# Minibinder mutations against a bacterial AsnC-type protein

The target was a bacterial HTH asnC-type domain-containing protein, or possibly one domain of it. Its site combined an exposed strand edge with a neighbouring helical surface. All structures were predicted, and each effect was judged from the modelled interface, with no laboratory measurement.

Target sequence: MLDDIDRHILSLLQENARLSIVDLASQVGLSATPCARRVKLLEERGVIRRHVSLLDATQVGLPVSVFISVTLERQTESTLRCFEEAVSSYPEVMECYLMTGTLDYMLRIVVPDLEAYQHFLLDRLTQIPGVANIQSSFALKQVQYKTALPLMGGASDEH

Starting binder: MEISAILVIEYIDLDDGESGGEVITFIRRGTPPEVIAVAREFFANPSLRLLSVEINHNIRRDDQ

Folding the sequences together gives this model.
């Protein structure tokens, strides 16, 4: 169970993971040692999964995002596993979800341009056994993208 | 293999950037290179505001 101090630590780290333990402790009202212990426990419990850098996709040459809906011919354990294993090997695939409703999977891919999308479609996605229907919707504008999960809704100002 | 693109657009007046208010849907079918070339032209056209671009592929099997 997360207490209010843990939630405050997580909120700060989600905005800036490069905060020193000293700075983090000061902001949440702890000395460095108990703050470091709380962070370590959050990591050991898997509440903090990992630390990464977020990149600007356009500046690294991957400005095109495509959301792809996939329907399989049959929803058997083997066809689902086959699809998931294939998709996990493709570096273009940023996200893949098994969906409720009429489609089986929703993917988001990033590519440099439409020619790269064509190659992904022809050389990767359509080659997976059991794929029946593919619908690709191109993202015209990324209006917002957030990684910080909303904790407590910002209700507490106390540290 | 054959795919289709559904492109939903508005025409833009280049002088003031205003839309004429008409939304038009274009459907193009063909091979992937043919359909992608059309989509690329729509993306590049300054007189168009793209509202939606969808590419569909229905993979047919022997029993169809």
């Amino acid at each position: 169970m997360l207490d209010d101090i843990d939630r405050h630590i997580l909120s700060l780290l989600q905005e800036n993971a490069r905060l020193s333990i000293v700075d983090l402790a000061s902001q949440v009202g702890l000395s460095a040692t108990p703050c470091a212990r709380r962070v370590k426990l959050l990591e050991e419990r898997g509440v903090i999964r990992r630390h990464v850098s977020l990149l600007d996709a356009t500046q690294v040459g991957l400005p095109v995002s495509v959301f792809i809906s996939v329907t399989l011919e049959r929803q058997t354990e083997s066809t689902l596993r086959c699809f998931e294993e294939a998709v996990s090997s493709y570096p273009e695939v940023m996200e893949c979800y098994l969906m409720t409703g009429t489609l089986d999977y929703m993917l988001r891919i990033v590519v440099p341009d439409l020619e790269a999308y064509q190659h992904f479609l022809l050389d990767r996605l359509t080659q997976i056994p059991g794929v029946a229907n593919i619908q690709s919707s191109f993202a015209l504008k990324q209006v917002q993208y957030k990684t910080a999960l909303p904790l407590m809704g910002g209700a507490s100002d106390e540290h | 293999m054959e795919i289709s693109a559904i492109l939903v657009i508005e025409y833009i007046d280049l002088d003031d950037g205003e839309s004429g208010g008409e939304v038009i849907t274009f459907i193009r079918r063909g091979t992937p290179p043919e359909v992608i070339a059309v989509a690329r032209e729509f993306f590049a056209n300054p007189s168009l505001r793209l509202l939606s671009v969808e590419i569909n592929h229905n993979i047919r099997r022997d029993d169809q």

The binder's third strand paired with the target's strand along A132 to F138, while its helix lay against target L114, Y117, Q118 and L122. Each candidate was compared with the parent sequence, the best design up to that point.

## Candidate 1

The first mutation was V to F at position 53, where the binder's third strand packed against target F138 and shared backbone hydrogen bonding with it. It was predicted to be deleterious. No reliable pose emerged, perhaps because the ring was too bulky.

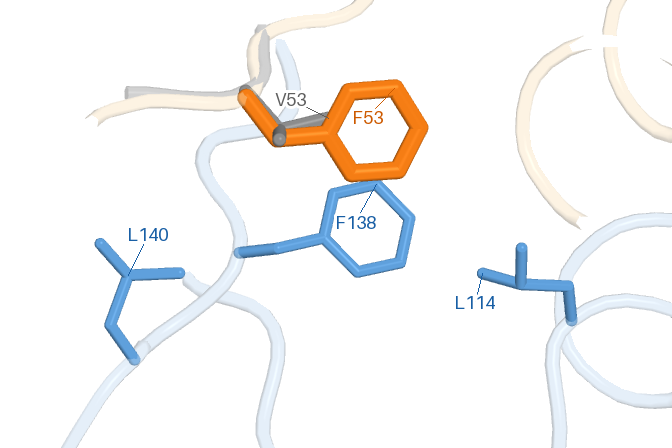
V to F at position 53 near target L114, F138 and L140, with the old side chain gray, the new one orange and target residues blue. These views use one predicted model apiece and draw its polar contacts as dashes; some don't hold up in repeat predictions, and the text doesn't count them.

## Candidate 2

P to R at position 33 replaced a helix proline resting on target Q118. The candidate came out far behind in the prediction. Its placement was uncertain; a long, charged side chain may have fitted poorly where a compact ring had been.

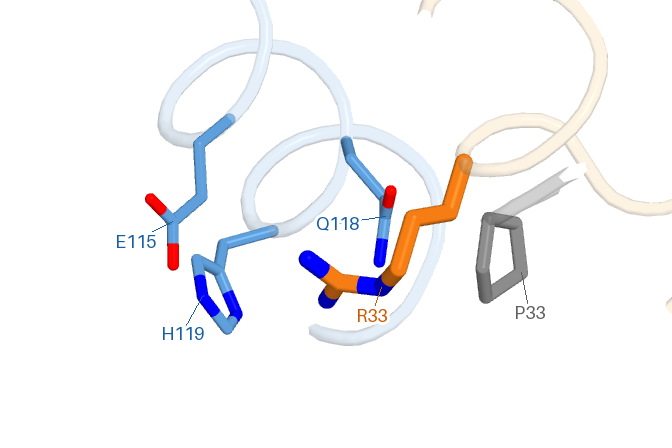
P to R at position 33, overlaid on the parent's pose, near target E115, Q118 and H119.

## Candidate 3

E to Y at position 54 was paired with N to M at position 56. Binder E54 had hydrogen-bonded to target Q135 and touched S137, while N56 lay against Q135. Together they were predicted to be deleterious. The binding mode was unresolved; greasier side chains may not have suited this polar face, though neither was tested alone.

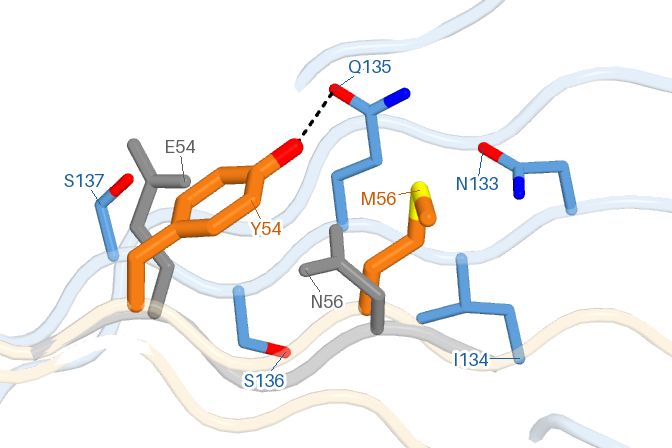
E to Y at position 54 and N to M at position 56, along target N133 to S137.

## Candidate 4

F to M at position 43 altered a helix residue nestled against target L114, F138 and L140. This came out behind in the prediction. The model could not dock it convincingly, suggesting that flexible methionine filled the hydrophobic patch less well than a rigid ring.

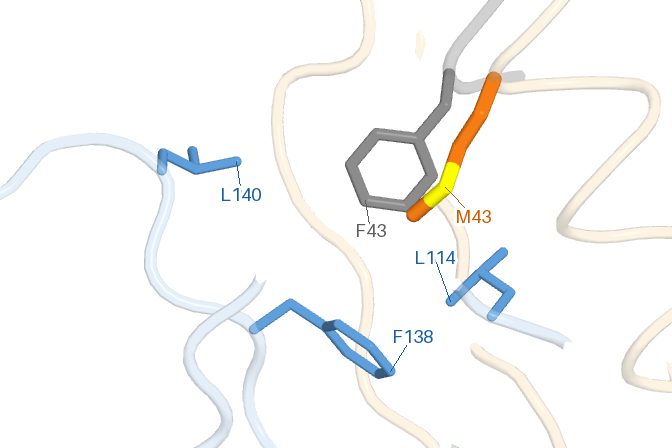
F to M at position 43 beside target L114, F138 and L140.

## Candidate 5

V to I at position 53 added one carbon to the side chain against target F138. The predicted effect was strongly deleterious. No dependable pose remained. Space may have been tight, although that would not explain why isoleucine fared worse than phenylalanine.

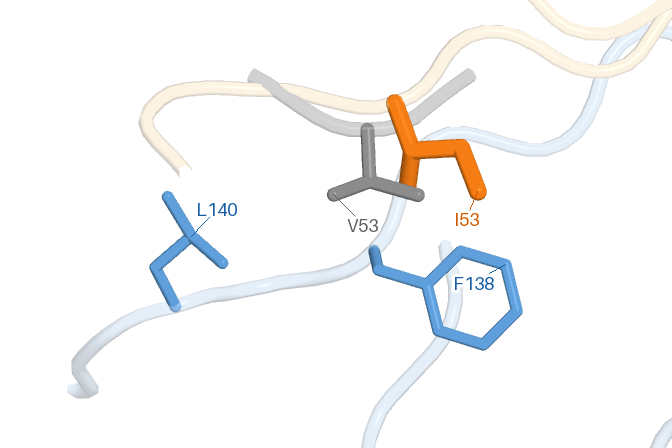
V to I at position 53, overlaid on the parent's pose, near target F138 and L140.

## Candidate 6

R to V at position 61 removed a loop arginine that formed a salt bridge with target E73 and hydrogen-bonded to the V131 backbone. It came out far ahead in the prediction and became the parent sequence.

Valine only grazed E73. Binder I3 now met target T126, binder H57 shifted from T126 to L121, and binder M1 left L122. The gain may have reflected this reseating, since the local contacts did not explain it.

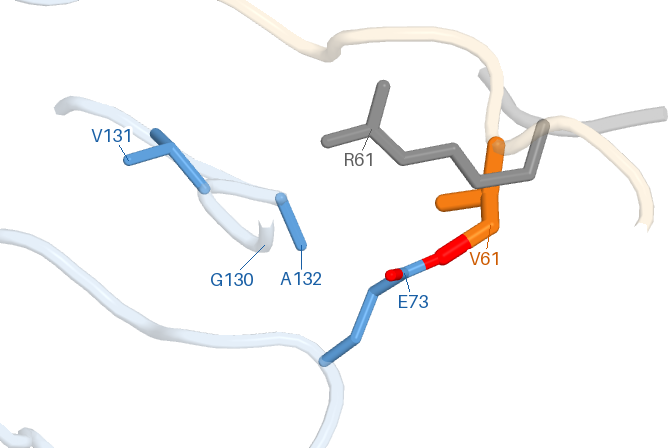
R to V at position 61 near target E73, G130, V131 and A132.

## Candidate 7

V to D at position 53 put an acid in place of the valine against target F138. The prediction called it strongly deleterious. The complex was poorly defined. Aspartate is costly to bury and weak at forming strands, and with the earlier substitutions this suggested a need for valine's particular size and hydrophobicity.

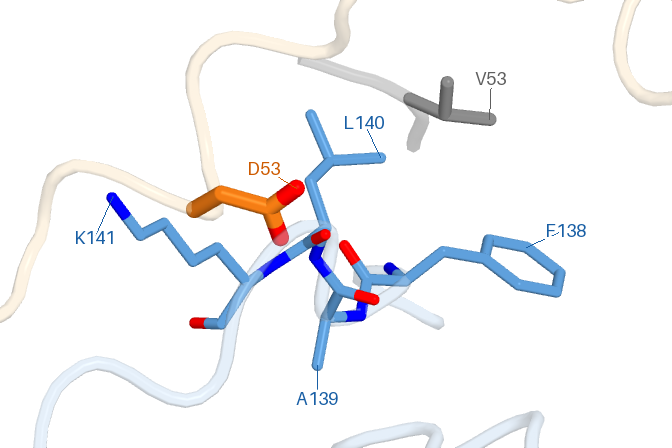
V to D at position 53, overlaid on the parent's pose, near target F138 to K141.

## Candidate 8

P to R at position 33 was tried in the new parent, where proline touched target Q118 and L122. It fell far behind in the prediction. Again there was no trustworthy pose, so the V61 background had not made arginine acceptable.

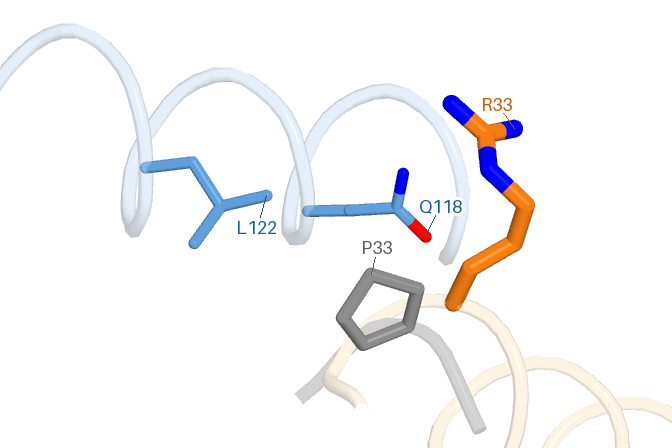
P to R at position 33 beside target Q118 and L122.

## Candidate 9

N to E at position 56 came with N to D at position 58. In the binder's strand, N56 had rested on target Q135, and N58 had brushed A132 and N133. The pair was predicted to be beneficial and was carried forward.

Binder E56 kept the Q135 contact and hydrogen-bonded to target N133, while D58 remained peripheral and E54 lost its bond to Q135. Carboxylates plausibly suited these target amides, but the mutations could not be credited separately.

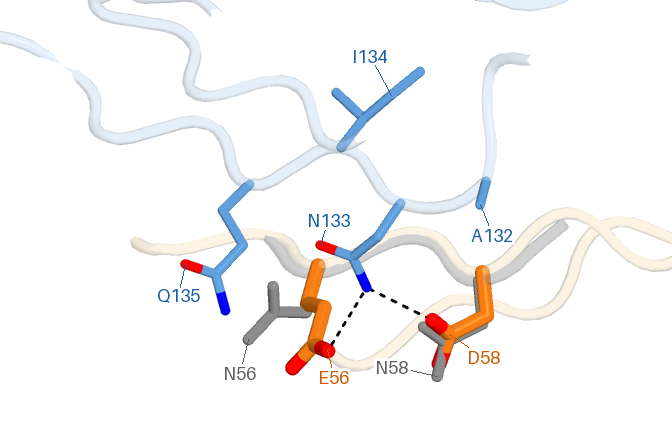
N to E at position 56 and N to D at position 58, along target A132 to Q135.

## Candidate 10

L to F at position 51 was combined with I to F at position 59. Binder L51 had skimmed target L140; I59 had packed against T126, A132 and I134 and bonded to the A132 backbone. The combination was predicted to be strongly deleterious.

F51 stayed marginal, F59 kept the old contacts and added V131, and binder I36 lost target L114. The extra bulk, from either ring, may have shifted the helix.

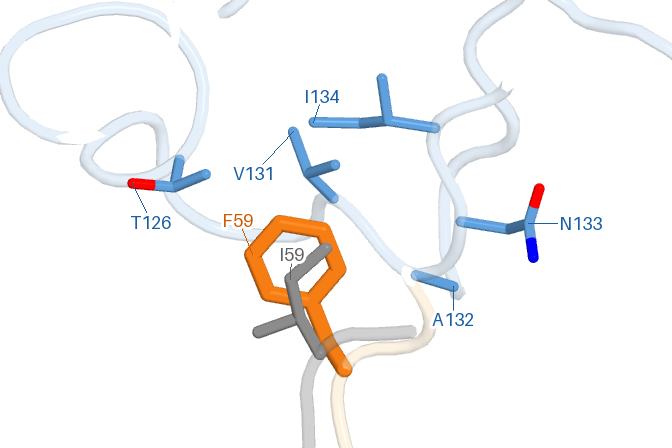
I to F at position 59 among target T126, V131, A132 and I134.

## Candidate 11

S to T at position 52 accompanied I to G at position 55. Binder S52 had only light contact with target L140, whereas I55 packed on F138 and paired with the S136 backbone. This candidate landed far behind in the prediction. It had no settled pose. Glycine, which removes packing and loosens strands, was the likelier cause, though it was not isolated.

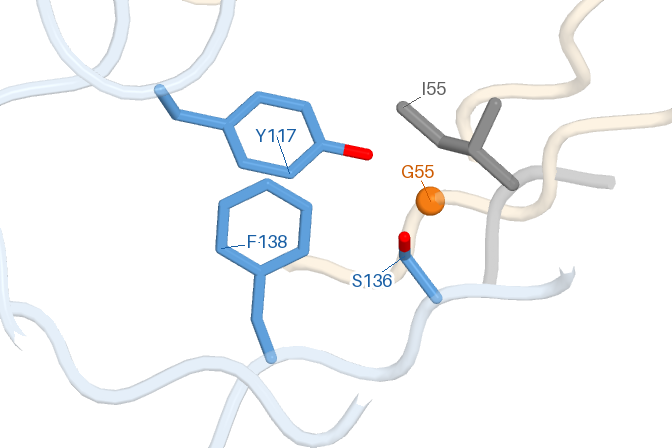
I to G at position 55 near target Y117, S136 and F138.

## Candidate 12

V to R at position 61 restored the original residue where valine now had no lasting target contact. The mutation was predicted to be beneficial, giving a new parent sequence.

Arginine hydrogen-bonded to the target backbone at T126, I128 and V131, without its earlier E73 salt bridge. This different placement, in a binder now carrying E56 and D58, may explain why both removing and restoring it helped.

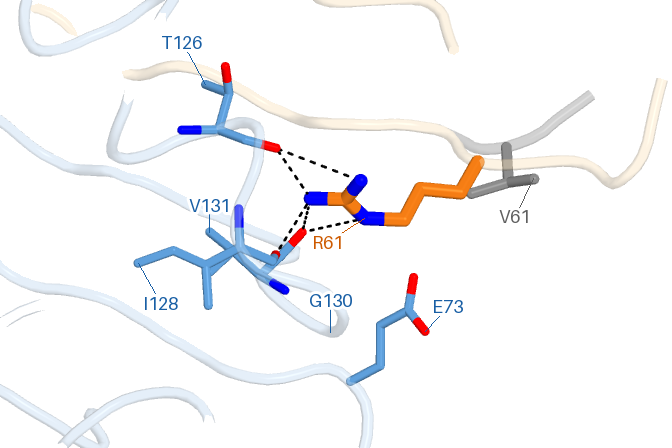
V to R at position 61 near target E73, T126, I128 and V131.

## Candidate 13

S to L at position 19 changed a binder loop residue with no stable target contact. It was predicted to be neutral and was not kept. Leucine likewise stayed clear of the target.

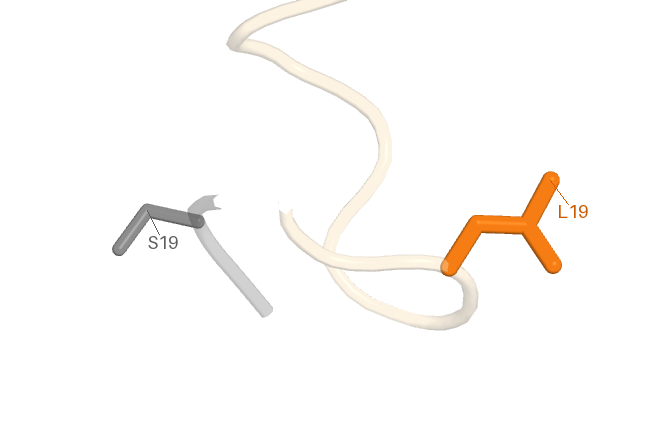
S to L at position 19, with the parent overlaid on the new pose and no target residue nearby.

## Candidate 14

E to S at position 18 was joined by L to K at position 51. Binder E18 lay in a loop off the interface, and L51 grazed target L140. The pair came out far behind in the prediction.

Local contacts were unchanged, yet binder P32 lost target L122, and P33 lost Q118 and L122. The helix apparently shifted, for reasons the contacts did not reveal.

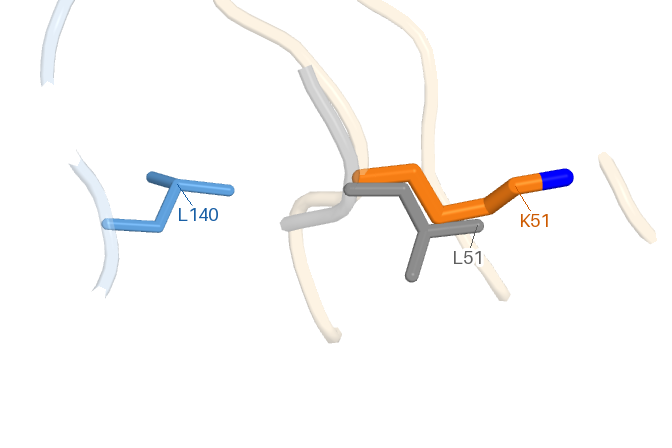
L to K at position 51 beside target L140.

## Candidate 15

P to R at position 33 was combined with L to K at position 51. The proline had rested on target Q118 and L122, and the leucine had skimmed L140. The predicted effect was neutral, and the parent stayed.

R33 retained L122 but not Q118, while K51 still brushed L140. Both mutations had appeared in much poorer candidates, and the contacts did not explain their tolerance here.

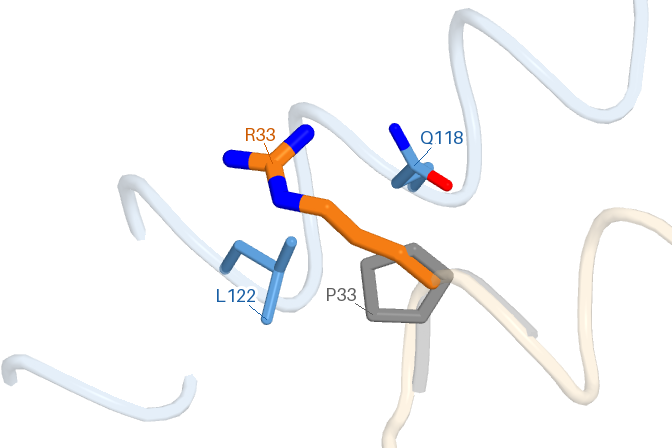
P to R at position 33 near target Q118 and L122.

## Candidate 16

R to E at position 49 reversed a charge on the third strand, at a residue without persistent target contact. It came out level in the prediction and was dropped. Glutamate also made no contact, and binder P33 lost target L122 at no evident cost.

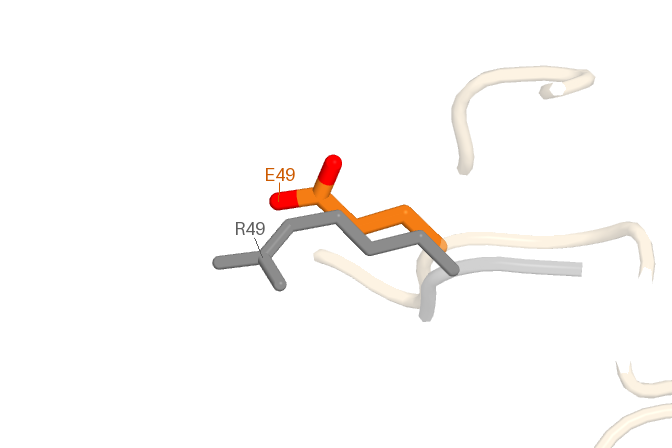
R to E at position 49, with no target residue close by.

## Candidate 17

P to R at position 33 was tested alone in the current parent, replacing the proline against target Q118 and L122. It was predicted to be strongly deleterious.

Arginine merely grazed Q118, and binder I3, F43 and H57 lost target T126, L140 and L121, respectively. Proline therefore seemed to help seat the whole binder, although candidate 15 showed that the dependence varied with context.

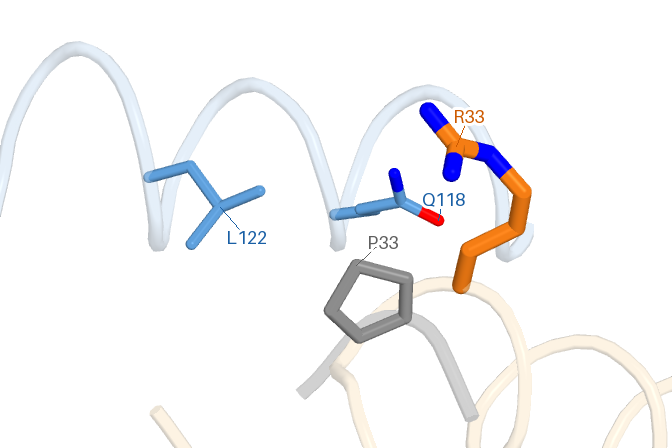
P to R at position 33 next to target Q118 and L122.

## What the predictions favored

The best design was candidate 12, which differed from the start only by N to E at position 56 and N to D at position 58. It came out far ahead of the start, with a confidently modelled interface in which D58 also hydrogen-bonded to target N133.

Final binder: MEISAILVIEYIDLDDGESGGEVITFIRRGTPPEVIAVAREFFANPSLRLLSVEIEHDIRRDDQ

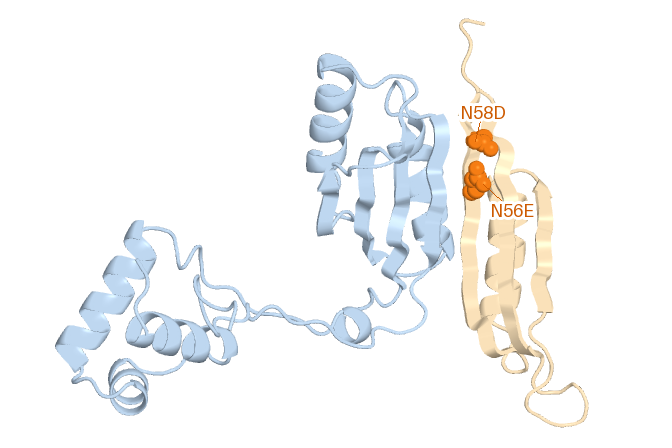
The final complex, with the target pale blue, the binder pale orange and the side chains changed from the start as orange spheres.

The predictions favored a binder strand pairing through V53, I55, H57 and I59 with the backbone of target F138, S136, I134 and A132. Its hydrophobic contacts suited branched aliphatic side chains, specifically valine at position 53. Its polar face suited hydrogen-bonding residues: E54 toward target S137, and E56 and D58 toward N133. With those acids present, arginine was preferred at position 61, reaching the target backbone.

On the binder helix, the favored arrangement had compact prolines 32 and 33 against target L122, with P33 also on Q118, I36 against L114, Y117 and Q118, and aromatic F43 on the L114, F138 and L140 patch. The predictions argued against enlarging or charging V53, putting methionine at 43 and, in most backgrounds, arginine at 33. Glycine at 55, phenylalanine at 59 and greasier residues at 54 and 56 were also suspect, though tested only in pairs.